# Mutations of a two-helix minibinder against a MarR family regulator

The binder covered a largely helical surface of a DNA-binding MarR family transcriptional regulator from Microbacteriaceae. A strip of hydrophobic side chains ran along this surface, bordered by several acidic residues. All structures and binding outcomes described here came from prediction, and none from measurement.

Target sequence: MRQQRFERHLARTLDVDAAGLEAMDHLITHGRSTPTELARRLEISTAAMTLVLNRLESAGHVTRERHPSDGRKLVVTAAERSSDRAYDLVLPLIEGIEDVVADMDDSERATVQAFLDRLIGIYDDAMD

Starting binder, 67 residues: MTKEELKELYAKLEEAREINKTALRYSEARLAKSGGSDERVARRYEILKDVDNALEVMLPFIEKALQ

Co-folded model of the target and the binder:
Amino acid sequence: MRQQRFERHLARTLDVDAAGLEAMDHLITHGRSTPTELARRLEISTAAMTLVLNRLESAGHVTRERHPSDGRKLVVTAAERSSDRAYDLVLPLIEGIEDVVADMDDSERATVQAFLDRLIGIYDDAMD
Amino acid sequence: MTKEELKELYAKLEEAREINKTALRYSEARLAKSGGSDERVARRYEILKDVDNALEVMLPFIEKALQ
């Protein structure tokens, strides 16, 4: 699968393991989170998540700070440099998709739009 | 279209959906970071969102046709 190959490319380039990549992806795309929220999302124990975060922090990928409303809790944030590097690695996908859409001529766009409008209409009819 | 051709189309669309979802998540996060003011990031986000919507419309119909 091309997606799995791309994920391995990201993990290798950022020098993280699979769990580290999944944590970074969440922090970058959904924002700062507590270790408990991350553990739930990754479906691993909080103890396992602590080990992942220790490795990420040691590599400079995340910071952990005291929670603003509960100083006993920690909030994990992706380092700006790591977020920018990850975005730069995804940017070829973004630009590639943009180019494919931009290269469609008006006839191609109209055909796709008409097809989608017909499919959407089936949903509307089925709900009436 | 044959059932084998539909299976191949479905697999291609699912793969495109996965790739587009990755691009969309990162583009959305970058747009939010800019407060919505970066016109190039906003245009990219809208294109990726349109592609995502198109894939979400098509996939259920093709999946049903395979059953």
């Amino acid at each position: 699968m091309r997606q799995q190959r791309f994920e391995r490319h990201l993990a290798r380039t950022l020098d993280v393991d699979a769990a580290g990549l999944e944590a970074m992806d969440h922090l970058i795309t959904h924002g700062r989170s507590t270790p408990t929220e991350l553990a739930r999302r990754l479906e691993i124990s909080t103890a396992a998540m602590t080990l992942v975060l220790n490795r990420l922090e040691s590599a400079g990928h995340v910071t952990r700070e005291r929670h603003p409303s509960d100083g006993r809790k920690l909030v994990v944030t992706a380092a700006e440099r790591s977020s920018d590097r990850a975005y730069d690695l995804v940017l070829p996908l973004i630009e590639g998709i943009e180019d494919v859409v931009a290269d469609m001529d008006d006839s191609e766009r109209a055909t796709v739009q008409a097809f989608l409008d017909r499919l959407i209409g089936i949903y509307d009819d089925a709900m009436d | 279209m044959t059932k084998e051709e539909l299976k191949e189309l479905y697999a291609k669309l699912e793969e495109a959906r996965e790739i587009n979802k990755t691009a969309l998540r990162y583009s959305e996060a970058r747009l939010a970071k800019s407060g919505g003011s970066d016109e190039r990031v906003a245009r990219r986000y809208e294109i990726l969102k349109d592609v995502d919507n198109a894939l979400e419309v098509m996939l259920p119909f093709i999946e049903k046709a395979l059953q």

The binder's first helix lay across the target's N-terminus and the regions around Asp25 and Tyr87, while its second ran from target Ile94 to Tyr123. Each candidate was compared with the parent sequence, the best design at that point. Mutated residues always belong to the binder, and the partners they contact to the target.

## Glu15→Asp/Glu18→Lys

In the first helix, Glu15 formed a salt bridge and a backbone hydrogen bond with target Arg2, and Glu18 rested against Gln3. The calculation had no preference between this candidate and the parent sequence, which was retained. The shorter Asp15 only grazed Met1 and Arg2, and Lys18 still met Gln3, suggesting tolerance at this edge.

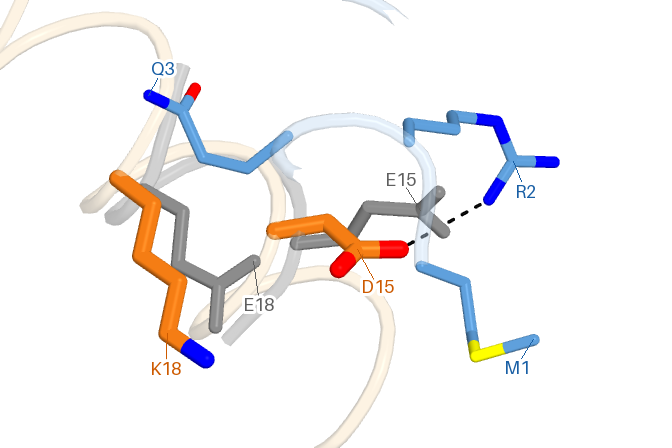
Glu15→Asp/Glu18→Lys beside target Met1, Arg2 and Gln3, with old side chains gray, new ones orange and target residues blue. In every panel, a dashed line is a polar contact in that particular model; the description keeps to bonds found in a majority of the models.

## Arg30→Ile/Leu48→Phe

Arg30 paired with target Asp84 and lay against Tyr87; Leu48, in the second helix, contacted Ile94 and Ile97. The candidate was strongly disfavored by the calculation, and no reliable binding arrangement emerged. Loss of the charge pair, crowding by the rigid phenyl ring, or both could have been responsible.

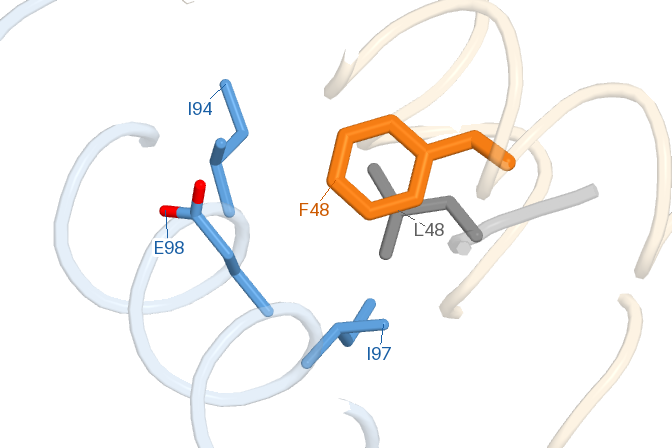
Leu48→Phe near target Ile94, Ile97 and Glu98.

## Arg25→Leu/Leu48→Val

Binder Arg25 made a salt bridge to target Asp25 and touched Thr29, while Leu48 sat on the two isoleucines. The calculation disfavored this pair. Leu25 kept only the Thr29 contact, Val48 scarcely reached either isoleucine, and binder Asn20 lost Ile97. Both lost charge and looser packing probably mattered.

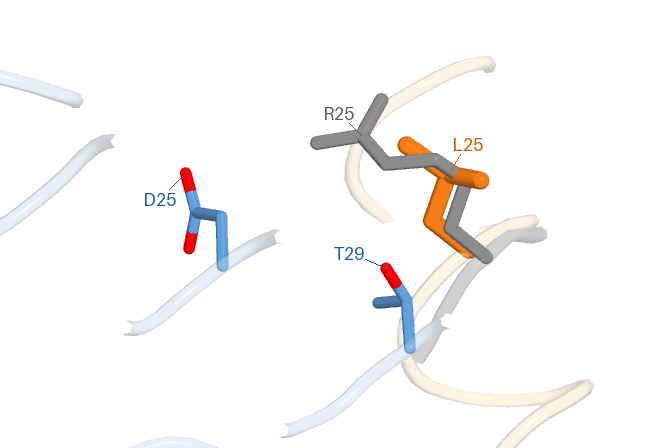
Arg25→Leu beside target Asp25 and Thr29.

## Glu15→Trp/Arg30→Asn/Ala54→Trp

Glu15 and Arg30 paired with target Arg2 and Asp84, respectively, and the small Ala54 touched Leu116. This combination was heavily disfavored. Trp15 lay against Arg2, Asn30 hydrogen-bonded to Tyr87, and Trp54 reached Met104, Val112 and Leu116. The added contacts apparently could not offset two lost salt bridges, although tryptophan's bulk may itself have been harmful.

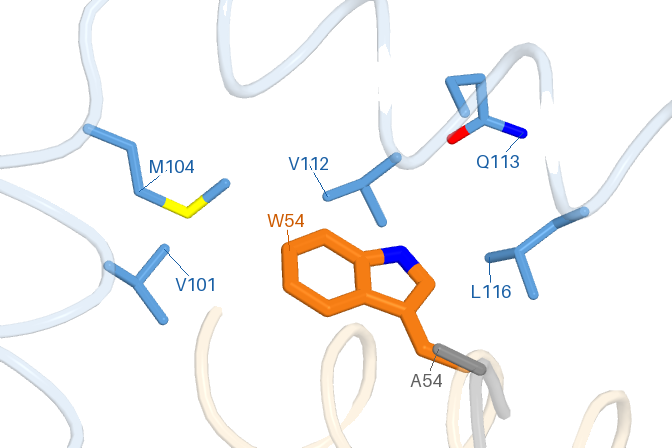
Ala54→Trp among target Met104, Val112 and Leu116.

## Arg44→Ile/Ile47→Thr/Phe61→His

Along the second helix, Arg44 lay on target Ile94 and bridged Glu95 and Glu98, Ile47 touched Glu98 and Val101, and Phe61 met Leu119, Ile122 and Tyr123. The calculation disfavored the candidate by a wide margin and could not place it confidently. Removing a charge while making two hydrophobic positions more polar plausibly mismatched the surface.

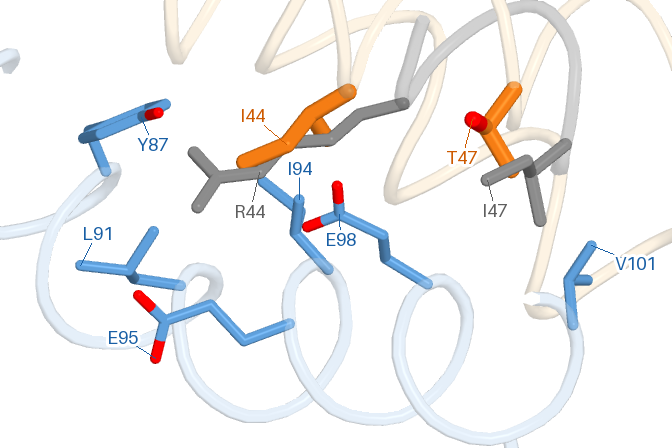
Arg44→Ile/Ile47→Thr near target Ile94, Glu95, Glu98 and Val101.

## Glu15→Asp/Leu48→Met/Lys64→Phe

Glu15 engaged target Arg2 and Leu48 met Ile94 and Ile97, whereas Lys64 had no persistent partner. Favored by the calculation, this candidate became the parent sequence, carrying all three mutations forward. Asp15 touched Arg2, Met48 touched Ile97, and Phe64 made no lasting target contact. Flexible methionine may have fitted the hydrophobic strip well, but the contacts did not explain the gain.

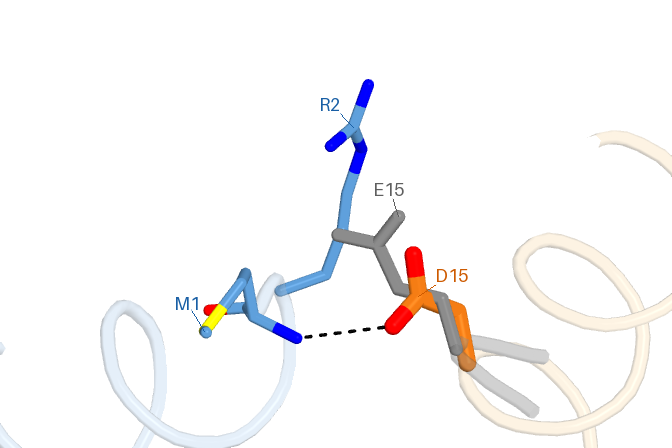
Glu15→Asp beside target Met1 and Arg2.

## Asp15→Glu/Glu18→Tyr/Met58→Thr

Asp15 and Glu18 touched target Arg2 and Gln3, respectively, and Met58 contacted Phe115, Leu116 and Leu119. The result was neither favored nor disfavored, so the parent sequence stood. Glu15 restored the Arg2 salt bridge, and Tyr18 kept Gln3 while hydrogen-bonding to Glu7. However, Thr58 lost Leu116, and binder Thr22 lost its hydrogen bond to Gln3. Gains and losses may have cancelled.

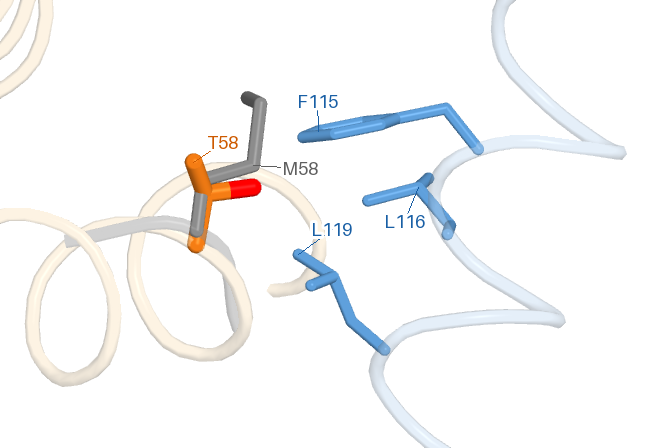
Met58→Thr against target Phe115, Leu116 and Leu119.

## Tyr26→Leu/Val57→Phe

Tyr26 hydrogen-bonded to target Asp25 and nestled among Ile28, Thr29, Ala86, Tyr87 and Val90; Val57 contacted Leu116, Leu119 and Ile120. These mutations were sharply disfavored, leaving the binder's placement uncertain. Leucine lacks tyrosine's hydroxyl and broad ring, so it probably filled that site poorly, while Phe57 may have been too bulky.

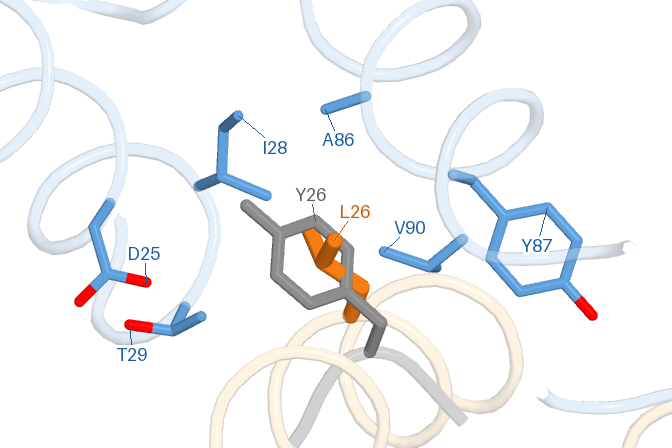
Tyr26→Leu among target Asp25, Ile28, Thr29, Ala86, Tyr87 and Val90.

## Ser27→Ala/Ala29→Leu/Arg30→Gln

Binder Ser27 brushed target Ile94, binder Ala29 brushed Ile28 and Thr29, and Arg30 engaged Asp84 and Tyr87. The calculation strongly disfavored the set. Ala27 still grazed Ile94, Leu29 pressed against Ile28, and Gln30 retained only Tyr87. The missing salt bridge was a likely cost, perhaps compounded by the larger residue at 29.

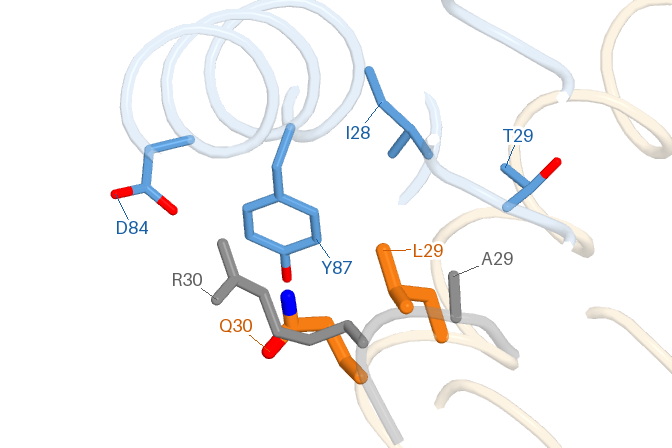
Arg30→Gln/Ala29→Leu near target Ile28, Thr29, Asp84 and Tyr87.

## Arg25→Asn/Arg30→Met

These arginines paired with target Asp25 and Asp84 and touched Thr29 and Tyr87, respectively. Their joint replacement was disfavored by the calculation. Asn25 kept Thr29, Met30 contacted Tyr87 and Ile94, and binder Ala23 gained Leu93. Both salt bridges vanished, as did those from binder Lys33 to Glu80 and Asp84, suggesting that extra packing was a poor substitute for charge.

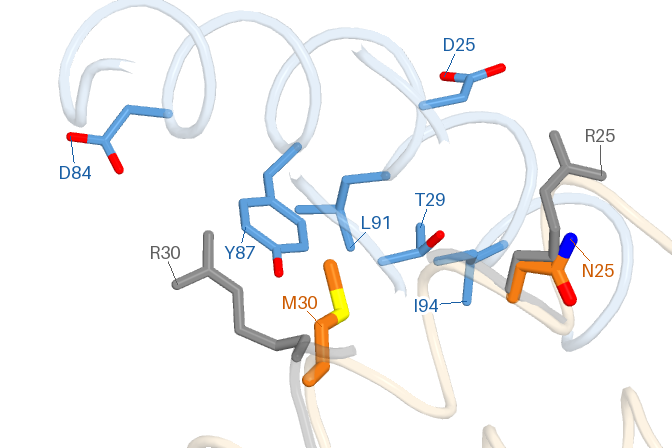
Arg30→Met/Arg25→Asn near target Asp25, Thr29, Asp84, Tyr87 and Ile94.

## Arg30→Leu/Arg44→Phe

Arg30 and Arg44 lay on target Tyr87 and Ile94, respectively, and between them bridged Asp84, Glu95 and Glu98. The candidate was severely disfavored, with no dependable model of the complex. Arginine offers both a nonpolar stem and a charged tip, and these replacements could presumably imitate only the stem.

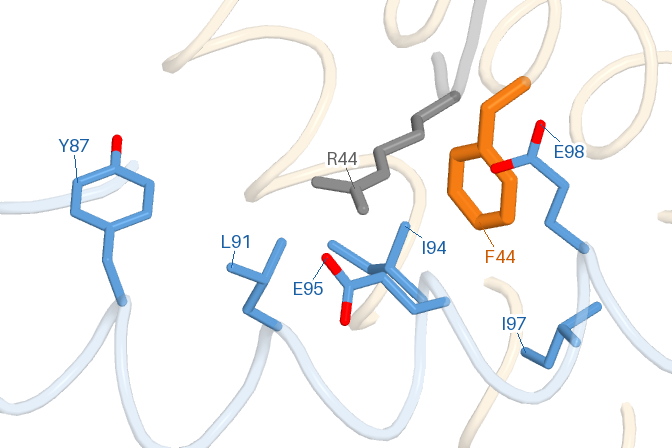
Arg44→Phe near target Ile94, Glu95 and Glu98.

## Tyr26→Val/Arg44→Tyr

Tyr26 occupied the site between target Asp25 and Val90, and Arg44 spanned Ile94, Glu95 and Glu98. The calculation weighed heavily against this pair and settled on no trustworthy arrangement. Valine was probably too short for the tyrosine site, and neutral Tyr44 could not balance the glutamates.

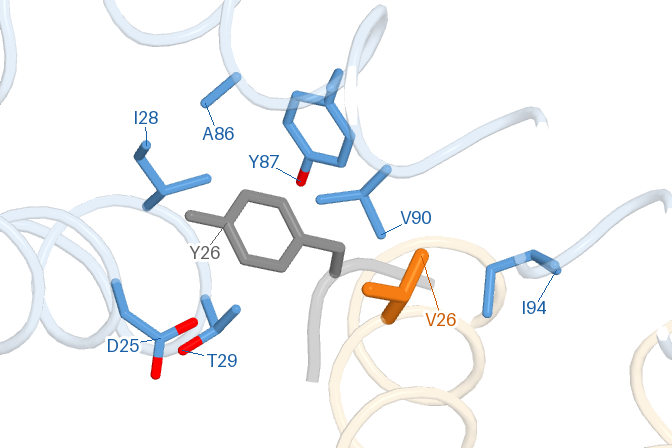
Tyr26→Val among target Asp25, Ile28, Thr29, Tyr87 and Val90.

## Arg25→Phe/Tyr26→Glu

Both binder residues engaged target Asp25, through a salt bridge and a hydrogen bond, respectively, and both touched Thr29. Mutating them was greatly disfavored, and the binding mode was unresolved. Besides removing both polar links, the mutations would have brought a negative charge into a mostly nonpolar site beside an aspartate, a likely source of repulsion.

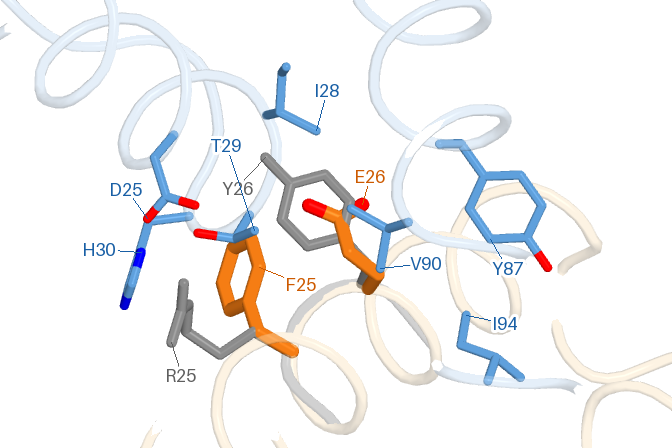
Tyr26→Glu/Arg25→Phe laid onto the parent sequence's pose, near target Asp25, Ile28, Thr29 and Tyr87.

## Arg44→Leu/Val51→Phe

Arg44 contacted target Ile94 and the two glutamates, while Val51 lightly touched Ile97 and Val101. The calculation again strongly disfavored the change. Leu44 met Ile94 and Glu98 without salt bridges, and Phe51 merely grazed Leu116. Elsewhere in the binder, Arg40 paired with Glu98, Val57 exchanged Leu116 for Tyr123, Asn20 lost Ile97, and Ile47 lost Glu98. Lost charge and added bulk may together have shifted the helix.

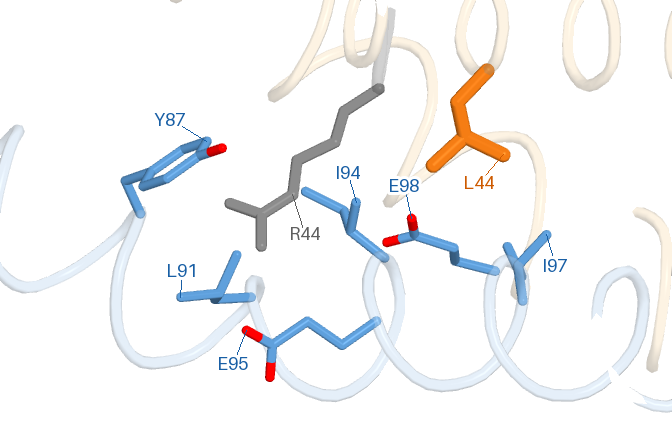
Arg44→Leu near target Ile94, Glu95 and Glu98.

## Arg30→Gln/Lys33→Gln/Val57→Leu

Arg30 and Lys33 shared target Asp84, with Lys33 also bridging Glu80, and Val57 met Leu116, Leu119 and Ile120. This candidate was disfavored relative to the parent sequence. Gln30 kept Tyr87, Gln33 had no stable partner, and Leu57 added Tyr123. Neutralizing the residues facing the acidic patch probably outweighed any packing benefit.

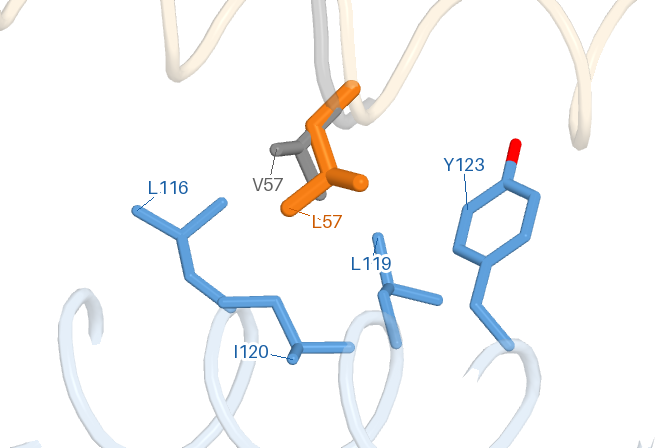
Val57→Leu among target Leu116, Leu119, Ile120 and Tyr123.

## Ile19→Leu/Thr22→Ile

In the first helix, Ile19 touched target Leu93, and Thr22 hydrogen-bonded to Gln3 while contacting Val90 and Leu93. The calculation favored this pair, and both mutations were adopted. Leu19 reached Arg2 and Gln3 as well as Leu93, and Ile22 traded the hydrogen bond for contact with Phe6. Binder Ala23 gained Leu93, and binder Arg40 paired with Glu98. Fuller hydrophobic packing was the likely benefit, though neither mutation was tested alone.

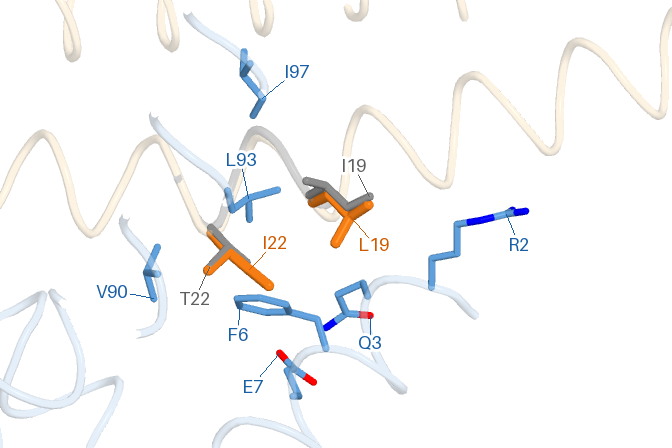
Thr22→Ile/Ile19→Leu near target Arg2, Gln3, Phe6, Val90 and Leu93.

## The resulting design and the target's preferences

The best design carried Glu15→Asp/Ile19→Leu/Thr22→Ile/Leu48→Met/Lys64→Phe. It was favored over the starting binder, and its interface was predicted with confidence.

Final binder: MTKEELKELYAKLEDARELNKIALRYSEARLAKSGGSDERVARRYEIMKDVDNALEVMLPFIEFALQ

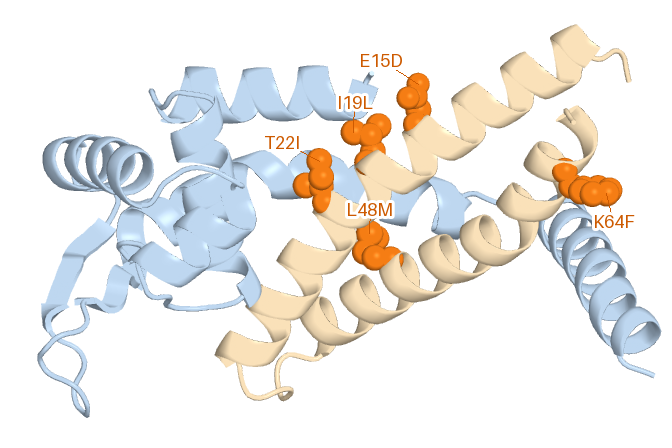
The final complex, with the target pale blue, the binder pale orange and side chains that differ from the start as orange spheres.

The predictions favored hydrophobic packing framed by positive charge, although every candidate combined mutations, leaving individual contributions inferred. Binder Tyr26 appeared central, with its ring among target Ile28, Tyr87 and Val90 and its hydrogen bond to Asp25. Arginines at binder positions 25, 30 and 44 matched target Asp25, Asp84 and Glu95/Glu98, respectively, supported by binder Lys33. Every candidate replacing any of these five residues was disfavored.

Along the hydrophobic strip, the predictions favored leucine at binder position 19 with isoleucine at 22, near target Phe6, Val90 and Leu93, and accommodated methionine at 48 against Ile94 and Ile97. Binder Ala54, Val57, Met58 and Phe61 covered the nonpolar patch from target Phe115 to Tyr123, while positions 15, 18 and 58 tolerated some variation. The calculations argued against sacrificing salt bridges for extra packing, shrinking or charging position 26, and placing bulky aromatics at 48, 51, 54 or 57, though those aromatics were only tried alongside other suspect mutations.